Fitting a nanobody to a NinB family protein

How can one loop suit both the greasy side chains of a helical surface and the polar backbone and acidic groups beside them? This site on a NinB family protein from Oceanospirillales poses that problem to a nanobody, which meets it mainly through its third binding loop, CDR3. All structures and effects on binding here are computed predictions, not measurements.

Target sequence: MTKEVVIRVDSIKGAQFALSRASAAISKGIEAGPIEVVLRRPGKSRLQEEKYHAMIGDIHRQCFRGYSVEGVKAVLVNQFAHEMEEQGTPLSKPGERVWDWVLQSPVYVRPSTTKFRKAEAAAFMEFLYATGAELEVAWSEPALKAYSEFKEAA

Starting nanobody: QVQLQESGGGSVQPGGSLTLSCAASGYTDSIKYMGWFRQAPGKENEGVAAINVRDGSTTYADSVKGRFTISRDNAKDTVYLRMNSLKPEDTAIYYCASATRTFGGLPVWKYWGQGTQVTVSS

Predicted complex (target, then binder):
Amino acid sequence: MTKEVVIRVDSIKGAQFALSRASAAISKGIEAGPIEVVLRRPGKSRLQEEKYHAMIGDIHRQCFRGYSVEGVKAVLVNQFAHEMEEQGTPLSKPGERVWDWVLQSPVYVRPSTTKFRKAEAAAFMEFLYATGAELEVAWSEPALKAYSEFKEAA
Amino acid sequence: QVQLQESGGGSVQPGGSLTLSCAASGYTDSIKYMGWFRQAPGKENEGVAAINVRDGSTTYADSVKGRFTISRDNAKDTVYLRMNSLKPEDTAIYYCASATRTFGGLPVWKYWGQGTQVTVSS
Repeated sequence: MTKEVVIRVDSIKGAQFALSRASAAISKGIEAGPIEVVLRRPGKSRLQEEKYHAMIGDIHRQCFRGYSVEGVKAVLVNQFAHEMEEQGTPLSKPGERVWDWVLQSPVYVRPSTTKFRKAEAAAFMEFLYATGAELEVAWSEPALKAYSEFKEAA
Repeated sequence: QVQLQESGGGSVQPGGSLTLSCAASGYTDSIKYMGWFRQAPGKENEGVAAINVRDGSTTYADSVKGRFTISRDNAKDTVYLRMNSLKPEDTAIYYCASATRTFGGLPVWKYWGQGTQVTVSS
């Protein structure tokens, strides 16, 4: 997914540089059609997604080369949802099956990580860490930092 | 640990043929899948062919079906990729990989060879 541009502004000092990058992105984006500019605070789920991304990336590169990152994320989320059901604590927003008229088959829509409750997000972080250990993943510095920041916040 | 050694790469004219070999050593009794992947310049790594060492079943990328054949020696520790009707777009570094387990139904391709270059040019 390359159509969304996110420019983080952490200080007034960095704002001019961020505005310059936004202007360039708007100029290029408008060539393909209308665009929307959104100003928002960094969301809690956005910060959680960044932590997941670091750990999922390590698993992907070391165990699942040849698959897309999105495919690997789908497998991990599905395995997590399954384990939560086996433990008697199913996700509050589970996946769903929808019928595909063209393929004449059900299509599974996996649970969204952005919909996880706080306890579910914590469980998913632990699941990723345990999965990496099971698969003998050597965690990168960004992934170790993401996990340690999660443990401090918990 | 599983070690993999590829051989058989080289240069060939369009329409030509090559056979790649991959010899496995180490804890080879633990291998459940062997496969071939390739990476062309500027492109992502993609799966080419895989074989389940237990039942011999095979899978192929759509782009190579009917042209490439993966097979395994009855002595068990070597797989081959026979590549016929080669095209310029088959030019890539070809990697052998093996998996000793699955996760979520996917082979976990933990062990990789060094790669062997295949070049198809007119």

Numbering runs sequentially along each chain, not by an antibody scheme. Residues are the nanobody's unless marked as the target's. Each variant is built on and compared with the working design, the best so far.

Is binding preserved in the V108F+W109Y variant? V108 rests against target C63 and F64, while W109 pairs backbones with target C63 and hydrogen-bonds to target Y67.

Result: No, predicted binding is greatly reduced, and no reliable pose emerges. Phenylalanine may crowd valine's space, though either mutation could be responsible.

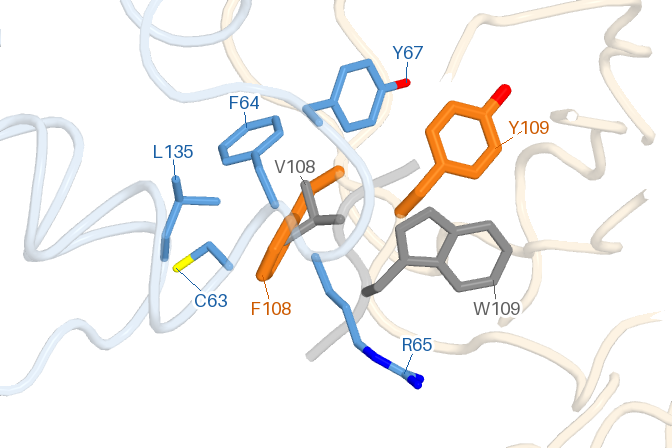
V108F+W109Y near target C63, F64 and Y67, with old side chains gray, new ones orange and target residues blue. Only one of the repeated predictions is pictured each time, with dashes for its possible hydrogen bonds; the description keeps to bonds found in a majority of the models.

Is G104L+L106K+V108R an upgrade? G104 grazes target V75 and Q79, L106 lies against target F64, Y67 and V75, and V108 meets target C63 and F64.

Result: No, a large predicted downgrade, with no dependable placement. Bringing positive charges onto a nonpolar patch is probably costly.

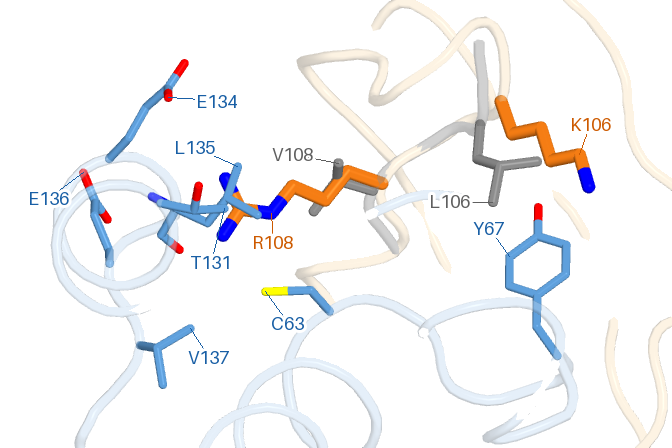
V108R and L106K overlaid on the earlier pose, near target C63, Y67 and L135.

Does F103Y+V108Y+K110S reduce affinity? F103 nestles among target F64, V75, L76, Q79, T131 and L135. V108 and K110 touch target C63, and K110 hydrogen-bonds to the target backbone at L135 and E136.

Result: Yes, predicted affinity falls sharply, and the pose is uncertain. The tyrosine hydroxyls may be hard to bury.

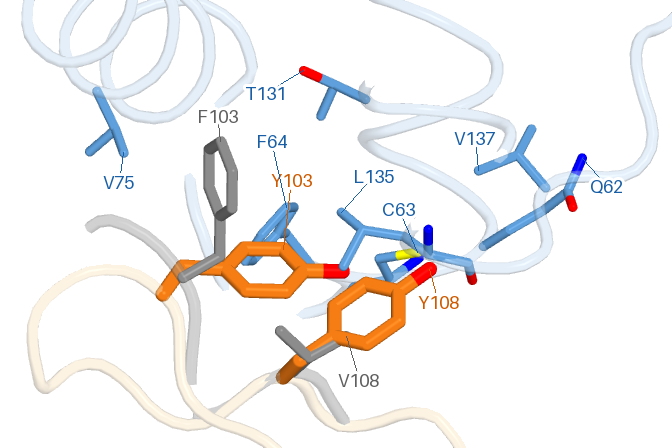
F103Y and V108Y overlaid on the earlier pose, near target F64, V75 and L135.

Does binding survive F103P+G104A+L106F? All three original residues touch target V75, glycine only lightly.

Result: No, modelled binding is much weaker, without a convincing complex. Proline may leave the pocket around F103 unfilled while constraining the loop.

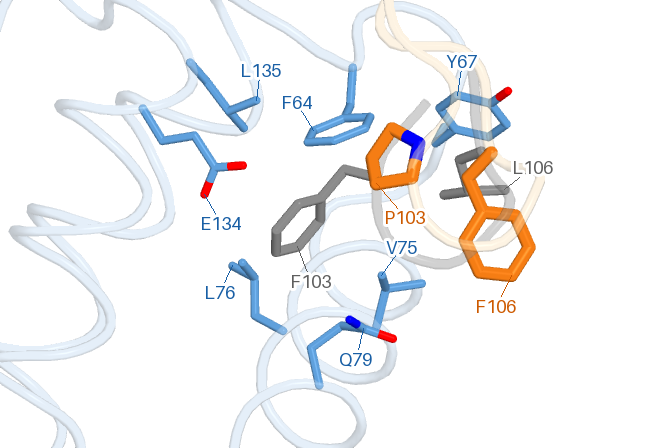
F103P and L106F overlaid on the earlier pose, near target F64, Y67 and V75.

Is F103W+P107F+W109R an upgrade? F103 occupies that pocket, P107 skims target C63, F64 and Y67, and W109 engages target C63 and Y67.

Result: Yes, a predicted upgrade, and it becomes the working design. W103 keeps the pocket contacts and reaches target F127, while F107's backbone hydrogen-bonds to target Y67. R109 retains the backbone pairing and bonds to the backbone of target R65. Framework contacts grow, though R101 loses some packing. A fuller pocket may help, but the mutations share the credit.

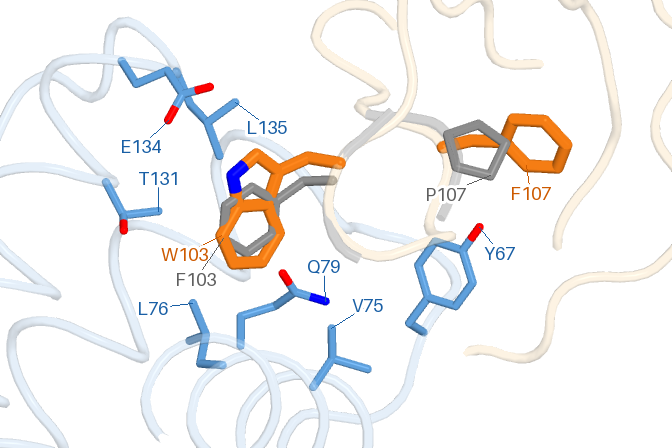
F103W and P107F near target Y67, V75, L76 and L135.

Does G104S+F107Y+V108Q reduce affinity? G104 brushes target V75 and Q79, F107's backbone bonds to target Y67, and V108 now contacts target C63, F64 and L135.

Result: Yes, computed affinity drops steeply, leaving no trustworthy pose. Polar glutamine probably suits valine's oily surroundings poorly.

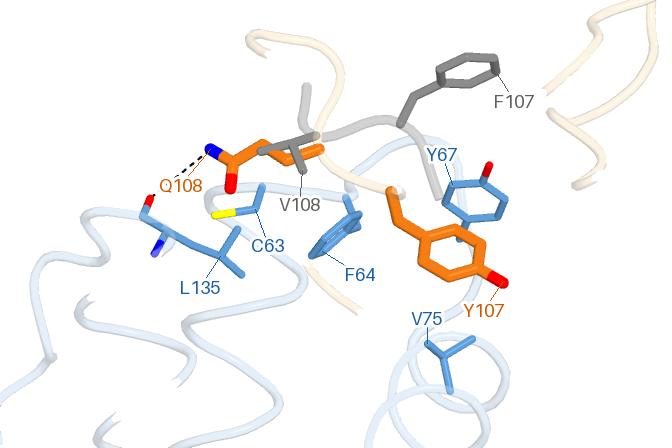
V108Q and F107Y near target F64, Y67 and L135.

Is binding preserved with G104R+L106G? G104 sits lightly against target V75 and Q79, and L106 covers target F64, Y67 and V75.

Result: No, expected binding is far lower, and placement is unresolved. Glycine removes leucine's nonpolar surface, and arginine may not fit the turn.

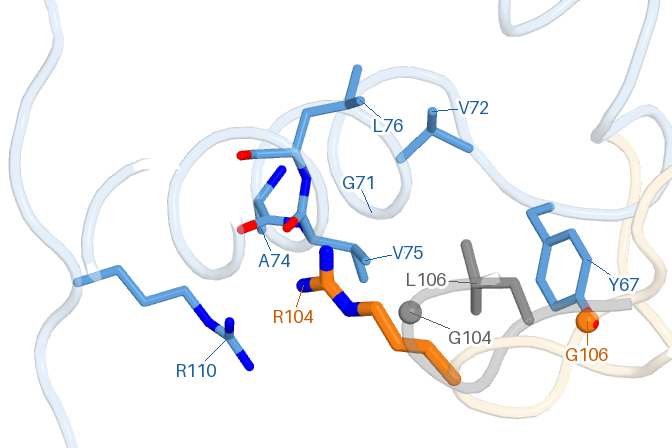
L106G and G104R overlaid on the earlier pose, near target Y67, V72 and V75.

Is V108E+R109L an upgrade? V108 touches target C63, F64 and L135. R109 bonds to the target backbone at C63 and R65 and leans on target Y67.

Result: No, a predicted downgrade. Both new residues retain only target C63, and R101 loses its salt bridge to target E134. Glutamate likely avoids the nonpolar patch, and leucine's side chain cannot hydrogen-bond.

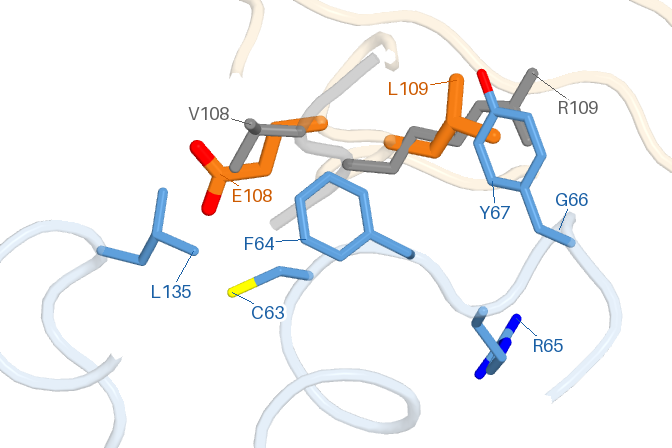
R109L and V108E near target C63, F64, R65 and L135.

Does R101K+W103F+F107W lower affinity? R101 forms that salt bridge, W103 fills the pocket, and F107's backbone bonds to target Y67.

Result: Yes, predicted affinity decreases. K101 trades the salt bridge for a bond to target E134's backbone, F103 misses target F127 and L135, and W107 keeps the backbone bond. Poorer filling and lost charge pairing may both contribute.

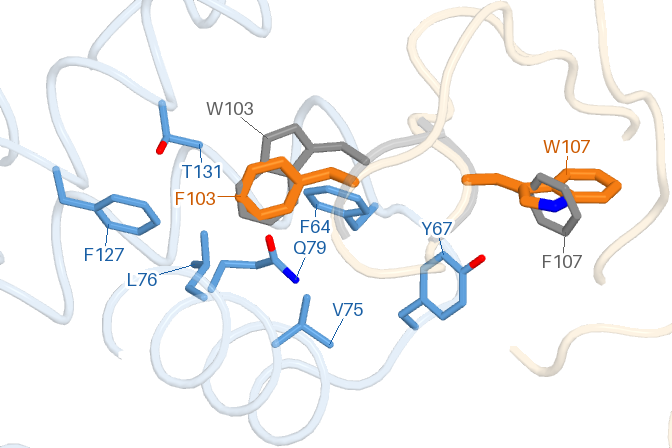
W103F and F107W near target Y67, V75 and F127.

Is binding preserved in G104P+R109Y+K110H? G104 grazes target V75 and Q79. R109 bonds to the target backbone at C63 and R65, and K110 does so at L135 and E136.

Result: No, computed binding is heavily reduced, with no clear pose. Proline may distort the turn, or the two rings may disrupt those bonds.

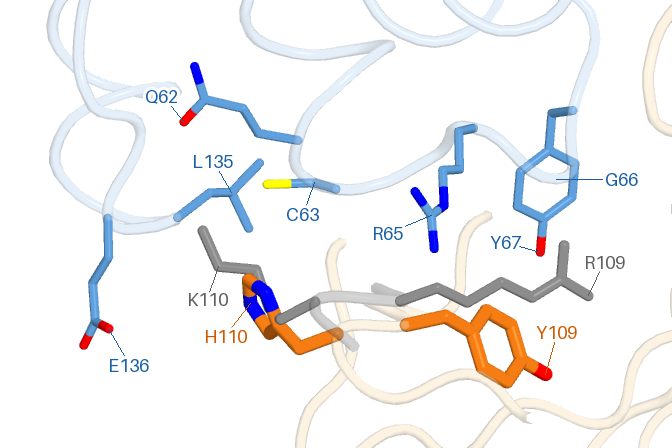
K110H and R109Y near target C63, R65, L135 and E136.

Is T58A+A99S+L106M an upgrade? T58 in CDR2 and A99 in CDR3 make no lasting contact, while L106 meets target F64, Y67 and V75.

Result: Yes, a modelled upgrade, and all three mutations carry forward. M106 keeps leucine's partners and adds target V72, although R109 leaves target Y67. Methionine's longer, flexible chain plausibly fits better. A58 and S99 stay off the interface but could act indirectly.

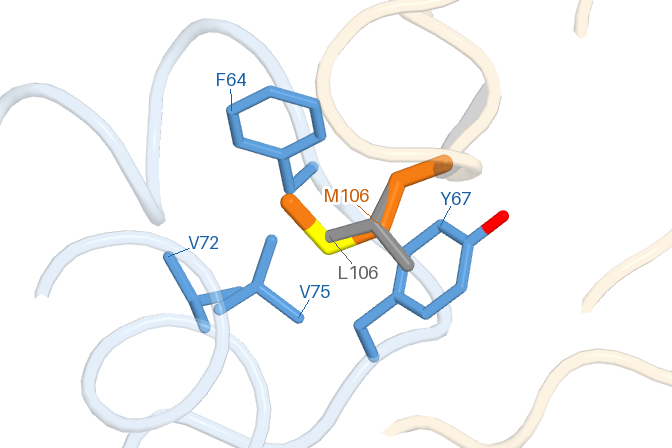
L106M among target F64, Y67, V72 and V75.

Does W103T+R109D reduce affinity? W103 reaches through the pocket to target F127, and R109 bonds to the target backbone at C63 and R65.

Result: Yes, predicted affinity plunges, and no credible complex appears. Threonine is probably too small for the pocket, and aspartate cannot donate hydrogen bonds as arginine does.

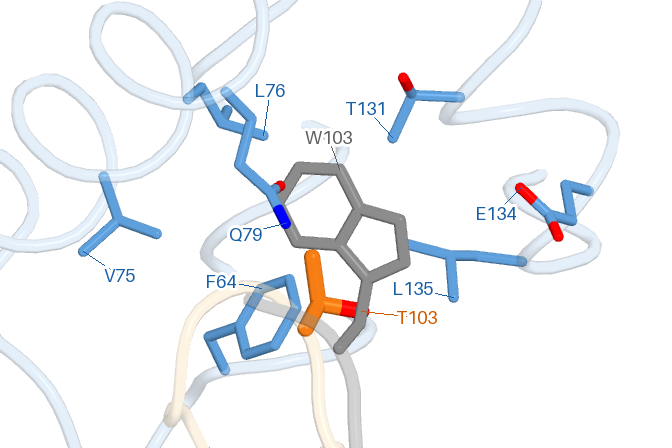
W103T near target F64, V75, L76 and L135.

Is binding preserved with D55S+K110P? D55 in CDR2 has no consistent partner. K110 touches target C63 and bonds to the target backbone at L135 and E136.

Result: Preserved and improved in the prediction, so both mutations join the working design. S55 makes no regular contact, and P110 only brushes target C63 and R65. The framework loses some contacts, but E44 and N45 gain hydrogen bonds to target S68 and G66, respectively. R109 now reaches the backbone that K110 held. Proline may favor this rearrangement, though its own contacts do not explain the gain.

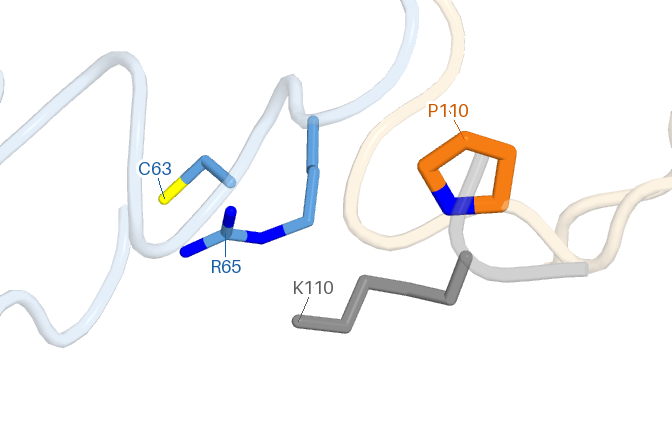
K110P near target C63 and R65, with the old binder overlaid on the new pose.

Is W103Y+F107H+V108Y an upgrade? W103 fills the pocket, F107's backbone bonds to target Y67, and V108 rests on target F64 and L135.

Result: No, a severe predicted downgrade. Y103 loses target F127, H107 keeps the backbone bond, and Y108 gains target C63 and a bond to target L135's backbone. Framework bonds to target S68 and R65 vanish, suggesting that the added bulk displaces the nanobody.

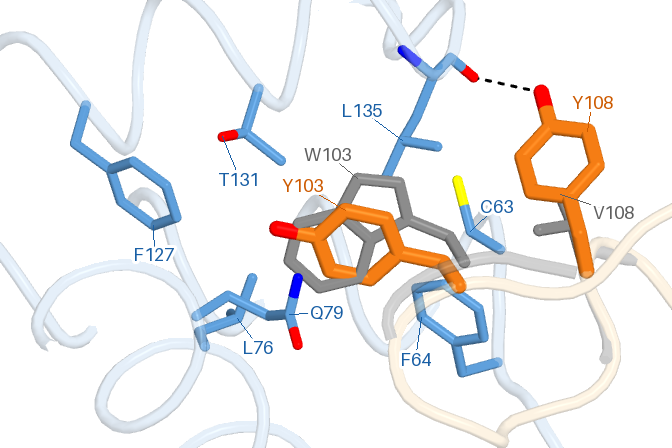
W103Y and V108Y near target C63, F64, F127 and L135.

Does R101K+R109Y weaken affinity? R101 forms a salt bridge and hydrogen bond with target E134. R109 bonds to the target backbone at Q62, C63, L135 and E136.

Result: Yes, modelled affinity declines. K101 scarcely reaches target E134, and Y109 loses the bonds to target Q62 and E136. Arginine's broad, hydrogen-donating tip appears hard to replace.

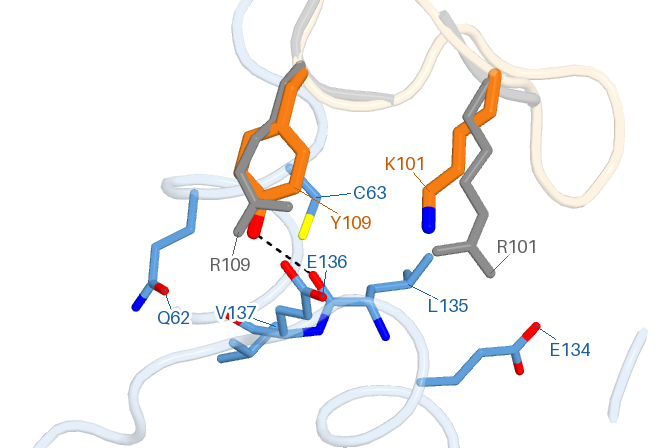
R109Y and R101K near target Q62, E134 and E136.

Does binding hold up in G104Q+F107Y+R109K? G104 skims target V75 and Q79, F107's backbone bonds to target Y67, and R109 spans the backbone network just described.

Result: No, it is predicted to weaken. Q104 settles against target V75 and Q79, and Y107 keeps the backbone bond, but K109 retains only target C63. Positive charge alone seems insufficient there.

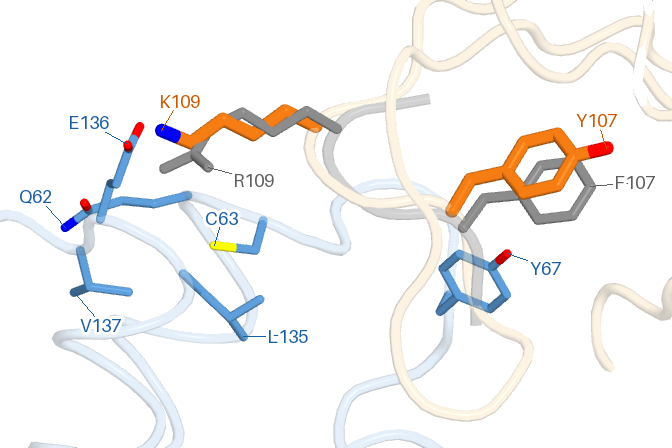
R109K and F107Y near target Q62, C63, Y67 and E136.

Is R101Q+V108T+P110A an upgrade? R101 pairs with target E134, V108 contacts target F64 and L135, and P110 grazes target C63 and R65.

Result: No, a computed downgrade. Q101 has no stable partner, T108 loses target L135, A110 only brushes target C63, and framework W112 loses its bond to target R65. Lost charge pairing and thinner packing are plausible causes.

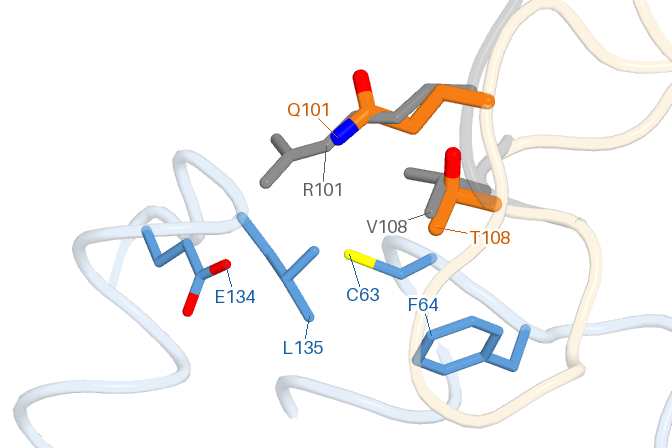
V108T and R101Q near target F64, E134 and L135.

The best design overall carries D55S+T58A+A99S+F103W+L106M+P107F+W109R+K110P. Its interface is confidently modelled, and it is predicted to bind far better than the start.

Final sequence: QVQLQESGGGSVQPGGSLTLSCAASGYTDSIKYMGWFRQAPGKENEGVAAINVRSGSATYADSVKGRFTISRDNAKDTVYLRMNSLKPEDTAIYYCASSTRTWGGMFVRPYWGQGTQVTVSS

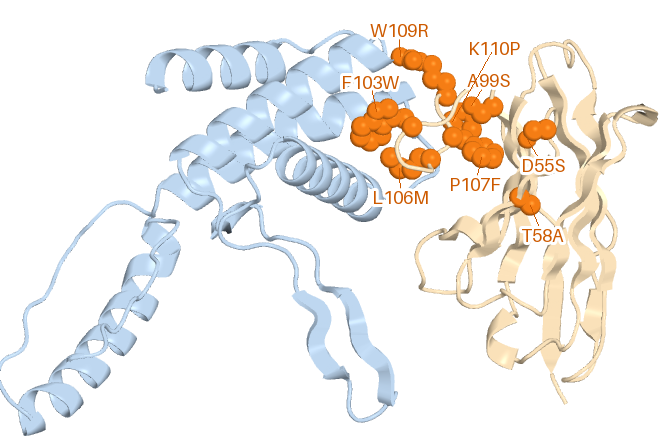
The final complex, with the target pale blue, the nanobody pale orange and changed side chains as orange spheres.

The predictions favor a nonpolar CDR3 core: a large aromatic W103 reaching target F127, a flexible M106 reaching target V72, and a compact V108 against target F64 and L135. Around it, they favor R101 pairing with target E134 and R109 bonding to exposed target backbone. Position 107 contributes through its backbone, position 110 accepts proline, and framework F37, E44, N45 and W112 hold the target loop from R65 to S68.

Because the mutations come in groups, individual preferences remain inferences. The predictions disfavor variants that replace G104, shrink residue 103, strip or charge the side chain at 106, put bulk or polarity at 108, or exchange either interface arginine, even for lysine.